Reshaping an antibody interface with the ribosomal silencing factor RsfS

A phenylalanine on a helix marked the binding site on Pseudomonas RsfS, the ribosomal silencing factor, amid other aromatic side chains and several acidic ones. An antibody Fv directed at this site was mutated in rounds, each starting from the best design so far, called the template. All structures and binding effects described here were predicted by computation, and none was measured.

Target sequence: MFMSKQKLSSEEIVDLAIAALEDVKGTDILKMDVRDKTSIADYMLICTGSSNRQLNALVENVREKVKAAGVQPLSEEGKGDSDWVLLDLGDVVVHVMTAASRQFYDLERLWQGAEQSRAASAAHHTPGHE

Starting antibody: VH: QVQLVQSGAEVKKPGASVKVSCKASGYTSNKDGIHWVRQAPGQGLEWMGWIIPLLGAANYAQKVQGRVTMTADTSTSTAYMDLRSLRSDDTAVYYCARHNGSLGLDVWGQGTTVTVSS VL: DIVMTQTPLSLSVTPGQPASISCKSSQSLLDSEGNTMLYWYLQKPGQPPQLLIYEVSNRASGVPDRFSGSGSGTDFTLKISRVEAEDVGIYYCMQGLHISVTFGQGTKVEIK

Here is the predicted structure of the unmutated complex.
């Protein structure tokens, strides 16, 4: 039985996830502030892995580190033979992708306002996803 | 096998809206993209946008930006495309298509004919 | 956006003879992992498009071996070694390098 820890802020969760991705040599790690763009999460992380095996290892280390800090993952999609694995941590959604999958989905451009939002974080209006 | 079944034909007047559904049967995941592609009579294929249900988000072609909304209901495995402020040049067959990794748009719906006339 | 240009736009072929369709992209379709994201579709009369070739040269399931794709960078070709009556329709190339896919104009193939 694990004792519940003080709830981590979304910023603390994202920093922990980034460190976990770096431990497994994830590359091109991008943090996107999406708080005003969607209700799904506060942050989206995107990380590149070189193979399906590394994608799974990246996600497993994030899972292990956040669980040790008292954060229970909500869901995971794409584990196994996928070129895109997603781990939903609630306030933070972690995407690990091959470079080809990352280029194809271009999640960075999906949130064009995310760059504007990040640059103007004190005052922004979120485009809806409808 | 995966099939995409679309709603039936629609006849609309200019200025109205249309909502086309695309129901998946067989395996699909919340991260699979559903694309919408239309084809005006005698014309080629025109991509309209995609939705990924897991992201709760869609991306639209510039030509239809502001008039289209794409949504998904994961509990029913159904994607929707709502096109508003219809014009006669929106008359087309509307297809949904599933993205399957490196296979691209590998499964297509049967198409939904939308006719916009006064 | 990546522009896809097909030639010819129409092709009339004697049964049993070869056919060749060219597709050019306005920029390279090579991705960062060395895959080239070029696709071919066939739309038979009265039907939705169907996938023929993915990533330049790989035949989709059930596609006869008389269909072959080739090319690299920005120049691609679909070949039909011996055209049959069932091959009639409109052939489209598509780039899948970016999230916003684009199609060529289509090549109508018909039997003489």
């Amino acid at each position: 039985m694990f004792m519940s820890k003080q709830k981590l802020s979304s910023e603390e969760i994202v920093d922990l996830a980034i460190a976990a991705l770096e431990d497994v040599k994830g590359t091109d790690i991008l943090k996107m502030d999406v708080r005003d763009k969607t209700s799904i999460a506060d942050y989206m992380l995107i990380c590149t892995g070189s193979s399906n095996r590394q994608l799974n290892a990246l996600v497993e280390n994030v899972r292990e580190k956040v669980k040790a800090a008292g954060v229970q993952p909500l869901s995971e999609e794409g584990k196994g033979d996928s070129d895109w694995v997603l781990l939903d941590l609630g306030d933070v959604v972690v995407h690990v992708m091959t470079a080809a999958s990352r280029q194809f989905y271009d999640l960075e451009r999906l949130w064009q306002g995310a760059e504007q939002s990040r640059a103007a974080s004190a005052a922004h209006h979120t485009p809806g996803h409808e | 096998q995966v099939q995409l079944v679309q709603s039936g034909a629609e006849v609309k007047k200019p200025g109205a809206s249309v909502k086309v559904s695309c129901k998946a049967s067989g395996y699909t995941s919340n991260k699979d993209g559903i694309h919408w592609v239309r084809q005006a009579p005698g014309q080629g294929l025109e991509w309209m946008g995609w939705i990924i249900p897991l992201l709760g988000a869609a991306n639209y072609a510039q030509k239809v930006q502001g008039r289209v909304t794409m949504t998904a209901d994961t509990s029913t495995s159904t994607a929707y495309m709502d096109l508003r402020s219809l014009r006669s040049d929106d008359t087309a067959v509307y297809y949904c298509a599933r993205h399957n990794g490196s296979l691209g748009l590998d499964v297509w719906g049967q198409g939904t004919t939308v006719t916009v006339s006064s | 956006d990546i522009v896809m240009t097909q030639t010819p736009l129409s092709l009339s072929v004697t049964p049993g003879q070869p056919a060749s369709i060219s597709c050019k992209s306005s920029q390279s379709l090579l991705d960062s992992e060395g895959n080239t994201m070029l696709y071919w579709y066939l739309q038979k009369p009265g039907q939705p498009p169907q996938l023929l070739i993915y990533e330049v040269s790989n035949r989709a399931s059930g596609v006869p071996d008389r269909f072959s794709g080739s090319g690299s960078g920005t120049d691609f070709t679909l070949k039909i070694s011996r055209v049959e009556a069932e091959d009639v329709g409109i052939y489209y190339c598509m780039q899948g390098l970016h999230i916003s896919v684009t199609f060529g104009q289509g090549t109508k193939v018909e039997i003489k």

The prefixes H: and L: mark the antibody's heavy and light chains, each numbered sequentially. Target residues carry no prefix.

1. H:Leu54Lys with L:Ser100Thr was favored by the calculation, and the pair entered the template. In CDR-H2, the lysine lay against Glu77 and Leu86 as the leucine had, although the pose shifted. Lysine may suit such a mixed surface because it offers both a hydrocarbon stem and a positive tip. Neither serine nor threonine at L:100, in CDR-L3, held a steady target contact, but the two mutations were not tested apart.

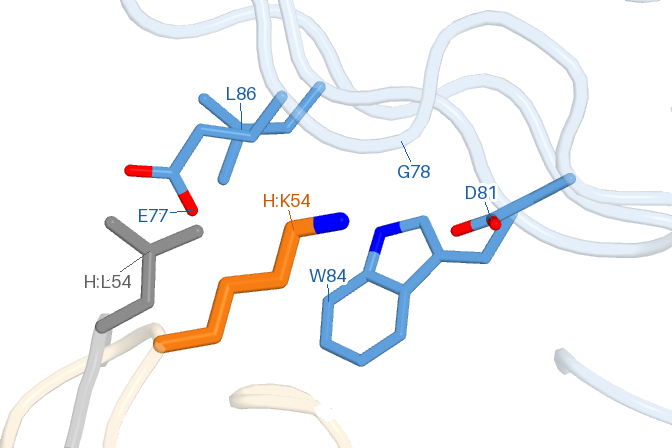
H:Leu54Lys is shown near Glu77 and Leu86, with the old side chain gray, the new one orange and target residues blue. Here and below, any dashes link polar atoms that lie close in one sampled model; a bond that most other predictions lack is treated as absent in the text.

2. H:Lys31Asp was strongly disfavored. The CDR-H1 lysine had rested on Trp84, whereas the variant could not be placed reliably on the target. With Glu77, Asp81 and Asp83 nearby, repulsion of the new carboxylate was a plausible cause.

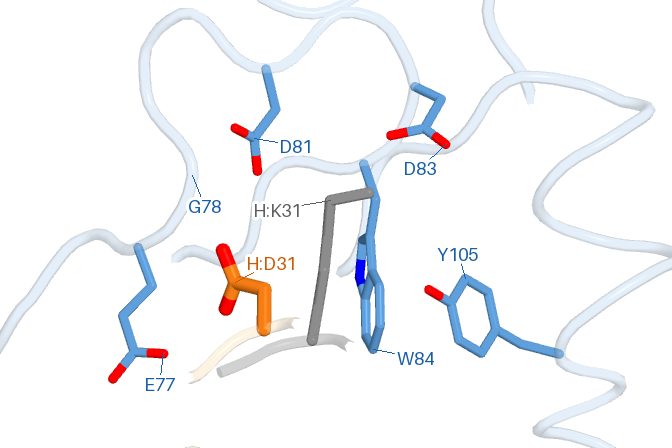
H:Lys31Asp is laid onto the earlier pose, beside Glu77, Asp81, Asp83 and Trp84.

3. H:Leu55Tyr with L:Glu33Lys proved far inferior by the score. In the template, the CDR-H2 leucine nestled among Trp84, His95 and Trp111, and the CDR-L1 glutamate touched Ala100. The variant gave no dependable pose. Crowding by the tyrosine ring, the charge reversal or both could have been responsible.

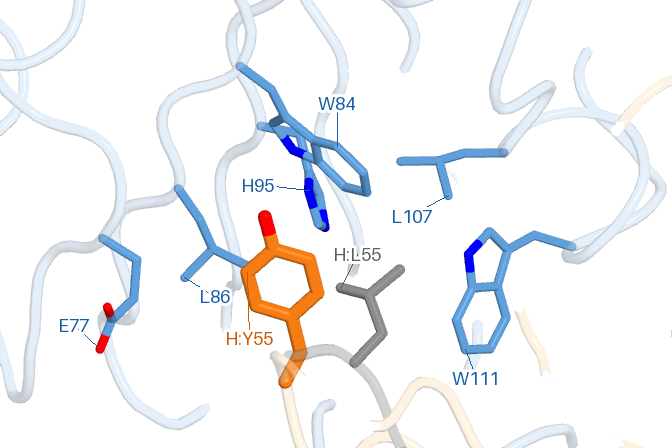
H:Leu55Tyr is shown among Trp84, His95 and Trp111.

4. H:Leu55Met and L:Leu30His were together disfavored by the calculation. In a shifted pose, methionine kept Trp84 but exchanged His95 and Trp111 for Leu86, which H:Lys54 no longer reached. Both residues at L:30 merely grazed Gln103. A flexible, unbranched chain perhaps fitted the aromatic cluster less well than leucine, though the histidine could also have contributed.

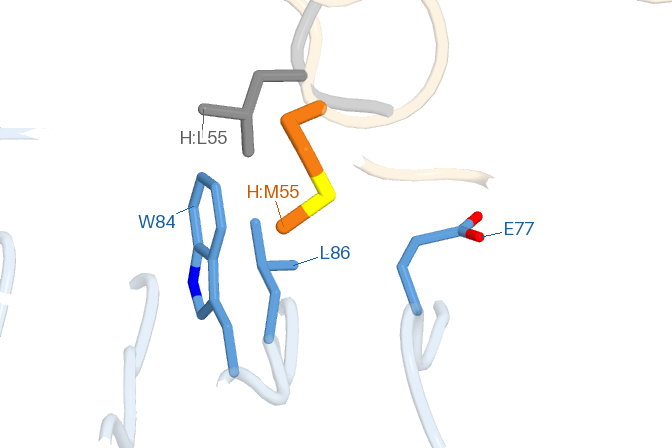
H:Leu55Met appears with Glu77, Trp84 and Leu86, the old binder laid onto the new pose.

5. L:Ile99Val was superior by the score and was carried forward. Like isoleucine, this CDR-L3 valine formed a main-chain hydrogen bond with the backbone of Phe104 and leaned on Phe104 and Tyr105. The differences arose elsewhere as the pose moved: the H:Asn30 backbone bonded to Glu77, H:Lys31 reached Gly78, and H:Trp50 met Tyr105 as H:Ile52 left it. Removing one carbon apparently let the heavy chain settle differently.

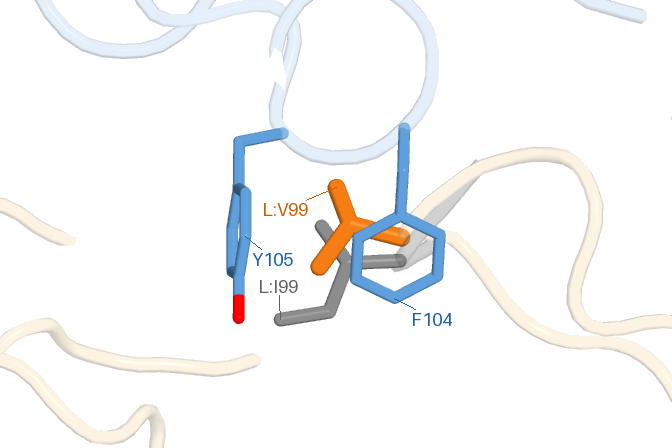
L:Ile99Val is shown beside Phe104 and Tyr105.

6. H:Ala57Tyr was heavily disfavored. The CDR-H2 alanine had fitted against Leu110 and Trp111, but tyrosine retained only Leu110. Despite new contacts with Glu77 and Ala99 elsewhere, hydrogen bonds from H:His99 to Tyr105 and from L:His98 to Asp106 disappeared. The ring was probably too large for a space suited to a methyl group.

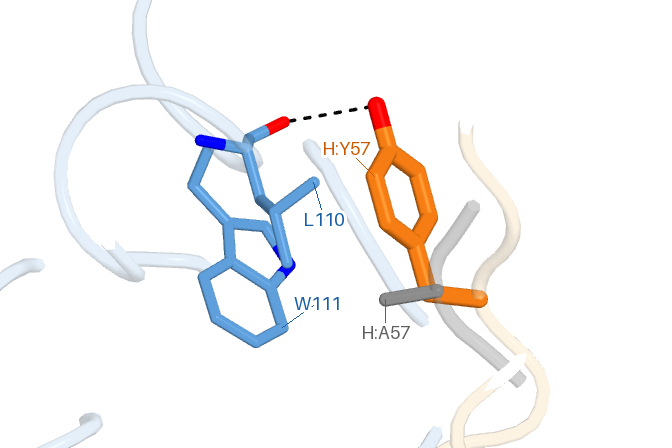
H:Ala57Tyr is drawn with Leu110 and Trp111.

7. The combination of H:Leu55Val, L:Asp31Leu and L:Val99Ile was far inferior by the score. The shorter H:Val55 touched Trp84 instead of Leu86 and Trp111, while L:Leu31 settled against Gln103. Restoring isoleucine preserved the local contacts, but the pose shifted and the Glu77 bond and Gly78 contact gained in round 5 vanished. The reversion plausibly explained part of the loss, which a new salt bridge from H:Lys31 to Asp83 did not offset.

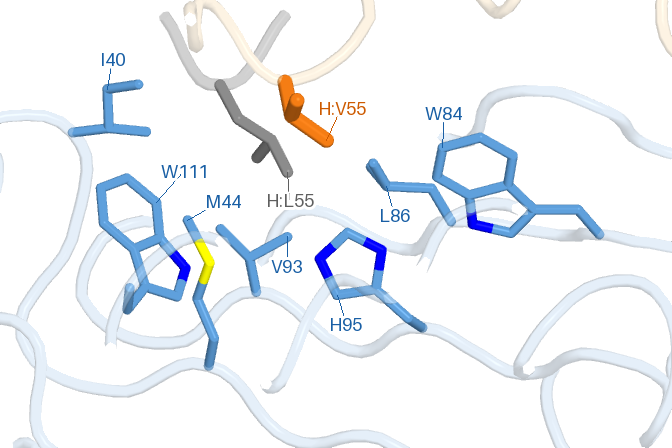
H:Leu55Val is shown amid Trp84, Leu86, His95 and Trp111.

8. H:Asn30Tyr with H:Ala58Ile was strongly disfavored by the calculation. The asparagine had bonded to Glu77 through its backbone, and the alanine had only brushed Leu110. Both replacements added bulk that may have been hard to accommodate, but no trustworthy pose emerged to test that idea.

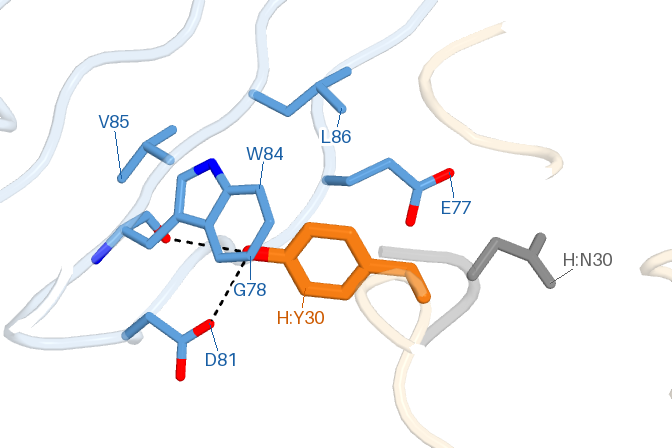
H:Asn30Tyr appears near Glu77, Gly78 and Trp84.

9. H:Ala58Pro was inferior to the template by the score. Proline remained at the fringe of Leu110, but H:Trp50 and H:Ile52 both lost their hold on that residue, while H:Asn59 gained one. Because proline restricts the backbone, it may have distorted CDR-H2 from a position that itself made little contact.

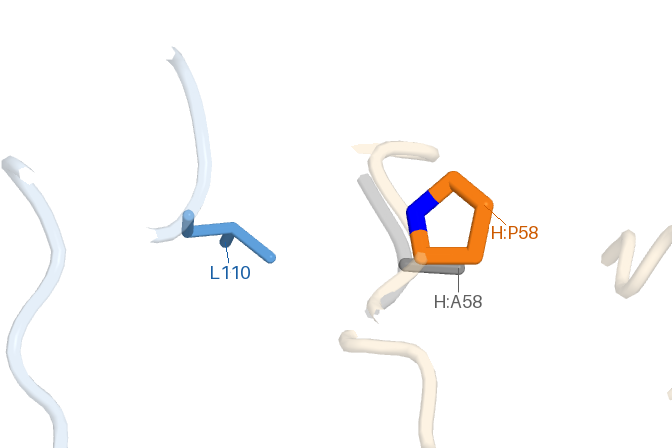
H:Ala58Pro is shown next to Leu110.

10. L:Asp31Thr left the score essentially unchanged and was not adopted. The CDR-L1 aspartate had skimmed Ala100 and Gln103, whereas threonine sat against Ala100. L:Leu97 gained contact with Gln103, but L:Ser32 lost its hydrogen bonds to that residue, so gains and losses may have cancelled.

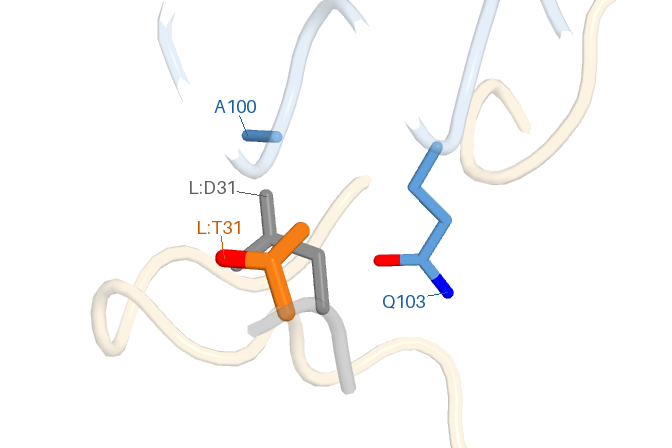
L:Asp31Thr is drawn with Ala100 and Gln103.

11. L:Glu33Leu with L:His98Gln was sharply disfavored. Leucine covered Ala99 and Ala100 but could not reproduce the glutamate's hydrogen bond to the Ala100 backbone. In CDR-L3, glutamine gave up the histidine's bond to Asp106 and scarcely reached Phe104. The heavy chain also lost contacts with Ser82, Tyr105 and Trp111. Leaving a backbone group without its partner may have been costly, although neither mutation was isolated.

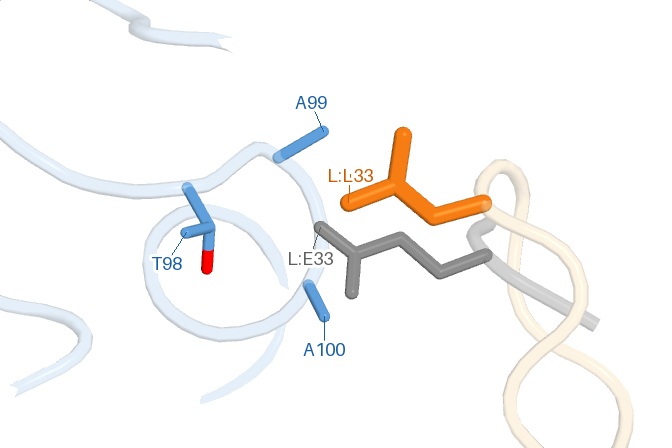
L:Glu33Leu is shown alongside Thr98, Ala99 and Ala100.

12. L:Ser32Leu, L:Gly96Ala and L:His98Asn were jointly favored by the calculation, and all three joined the template. Leucine kept the backbone bond to Gln103 and traded the serine's other hydrogen bonds for packing against that residue. Alanine pressed on Phe104, which glycine had hardly touched. Asparagine lost the bond to Asp106, which was evidently dispensable in this setting. In CDR-H1, H:Ser29 gained a bond to the Gly78 backbone and H:Lys31 a salt bridge to Asp81. Added packing may have helped, but no single mutation could be credited.

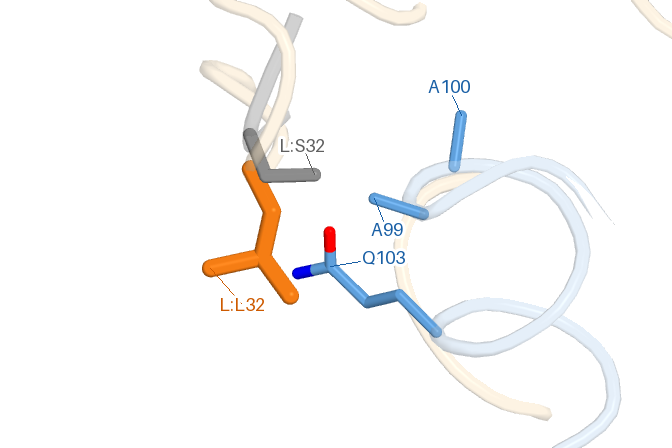
L:Ser32Leu appears with Ala99, Ala100 and Gln103.

13. L:Asn98Pro was far inferior by the score. Proline made fuller contact with Gln103 and Phe104 than asparagine had, yet the neighboring L:Val99 lost its main-chain bond to Phe104. The rigid ring probably pulled the loop out of bonding geometry, at a cost that extra packing did not repay.

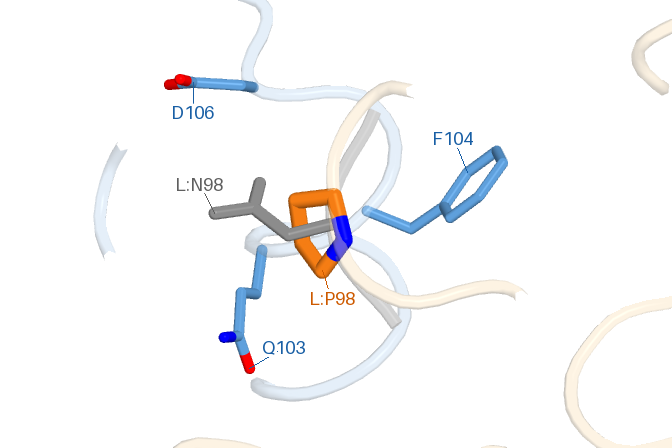
L:Asn98Pro is shown near Gln103, Phe104 and Asp106.

14. H:Asn30Lys with H:Lys31Leu was disfavored. The new lysine still touched Glu77 but lacked the asparagine's hydrogen bonds to it. Leucine preserved packing with Glu77, Trp84 and Leu86 while forfeiting salt bridges to Asp81 and Asp83 and a bond to the Trp84 backbone. The pair conserved net charge, suggesting that the placement of polar groups mattered on this acidic surface.

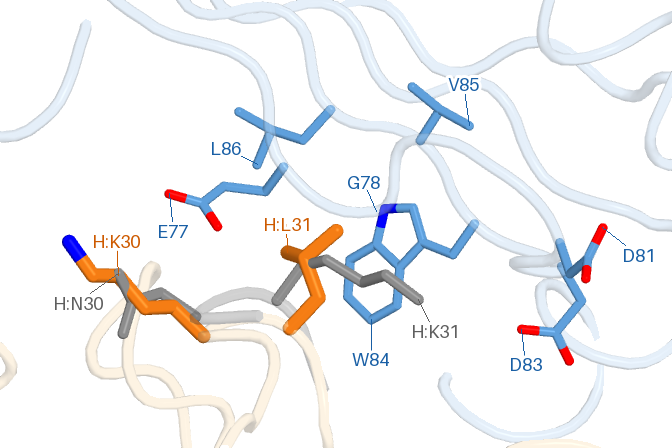
H:Asn30Lys and H:Lys31Leu are drawn with Glu77, Asp81, Asp83 and Trp84.

15. H:His99Tyr with L:Val99Pro came out far inferior by the score. In CDR-H3, tyrosine lay against Phe104 as histidine had. The light-chain proline, which has no amide hydrogen, lost the main-chain bond to Phe104 and the contact with Asp106, and H:Gly33 lost its bond to Tyr105. The parallel with round 13 pointed toward the proline without clearing the tyrosine.

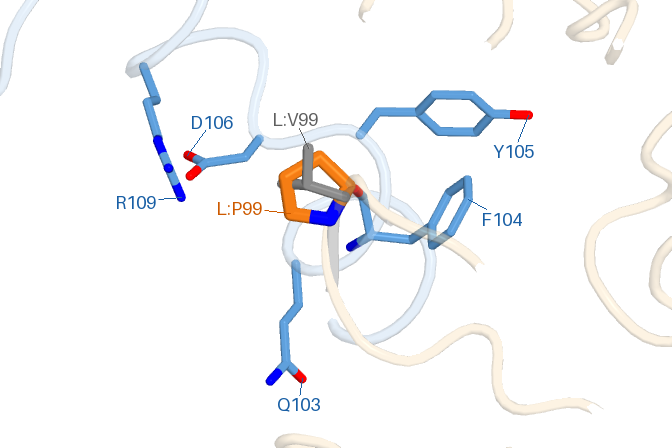
L:Val99Pro is shown beside Phe104, Tyr105 and Asp106.

The best design was the template from round 12, far superior to the start by the score and with a confidently predicted interface. It carried H:Leu54Lys, L:Ser32Leu, L:Gly96Ala, L:His98Asn, L:Ile99Val and L:Ser100Thr.

Final antibody: VH: QVQLVQSGAEVKKPGASVKVSCKASGYTSNKDGIHWVRQAPGQGLEWMGWIIPKLGAANYAQKVQGRVTMTADTSTSTAYMDLRSLRSDDTAVYYCARHNGSLGLDVWGQGTTVTVSS VL: DIVMTQTPLSLSVTPGQPASISCKSSQSLLDLEGNTMLYWYLQKPGQPPQLLIYEVSNRASGVPDRFSGSGSGTDFTLKISRVEAEDVGIYYCMQALNVTVTFGQGTKVEIK

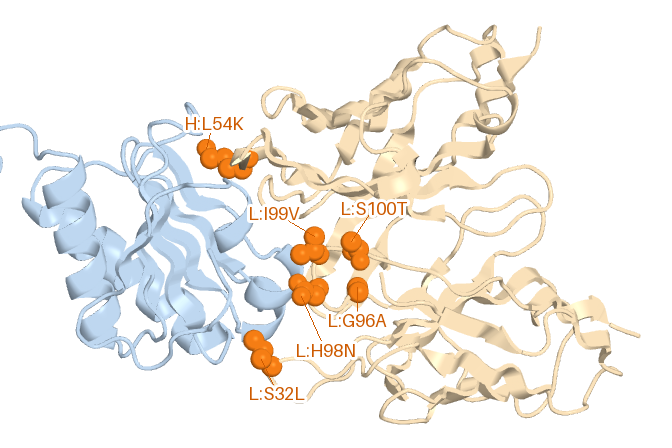
The final complex is shown with the target pale blue, the binder pale orange and side chains that differ from the start as orange spheres.

The predictions favored a binder that surrounded Phe104 with the rings of H:His35, H:Trp50 and H:His99 and the small nonpolar side chains of L:Ala96 and L:Val101. At L:99, whose main chain bonded to Phe104, they preferred valine to isoleucine. Nearby, the best model placed L:Leu32 against Gln103 and the L:Glu33 carboxylate on the backbone of Ala99 and Ala100.

On the acidic side, the predictions favored well-placed lysines, with H:Lys31 reaching Asp81 and Asp83 and H:Lys54 reaching Asp88, supported by hydrogen bonds from H:Asn30 to Glu77. Around Leu110 and Trp111, they favored keeping leucine at H:55 and a small alanine at H:57. They disfavored designs that removed the positive charge at H:31, enlarged H:57 or put proline at H:58, L:98 or L:99. Replacements of H:Asn30, H:Leu55 and L:Glu33 also fared poorly, although these, like the proline at L:99, were tested only alongside other mutations.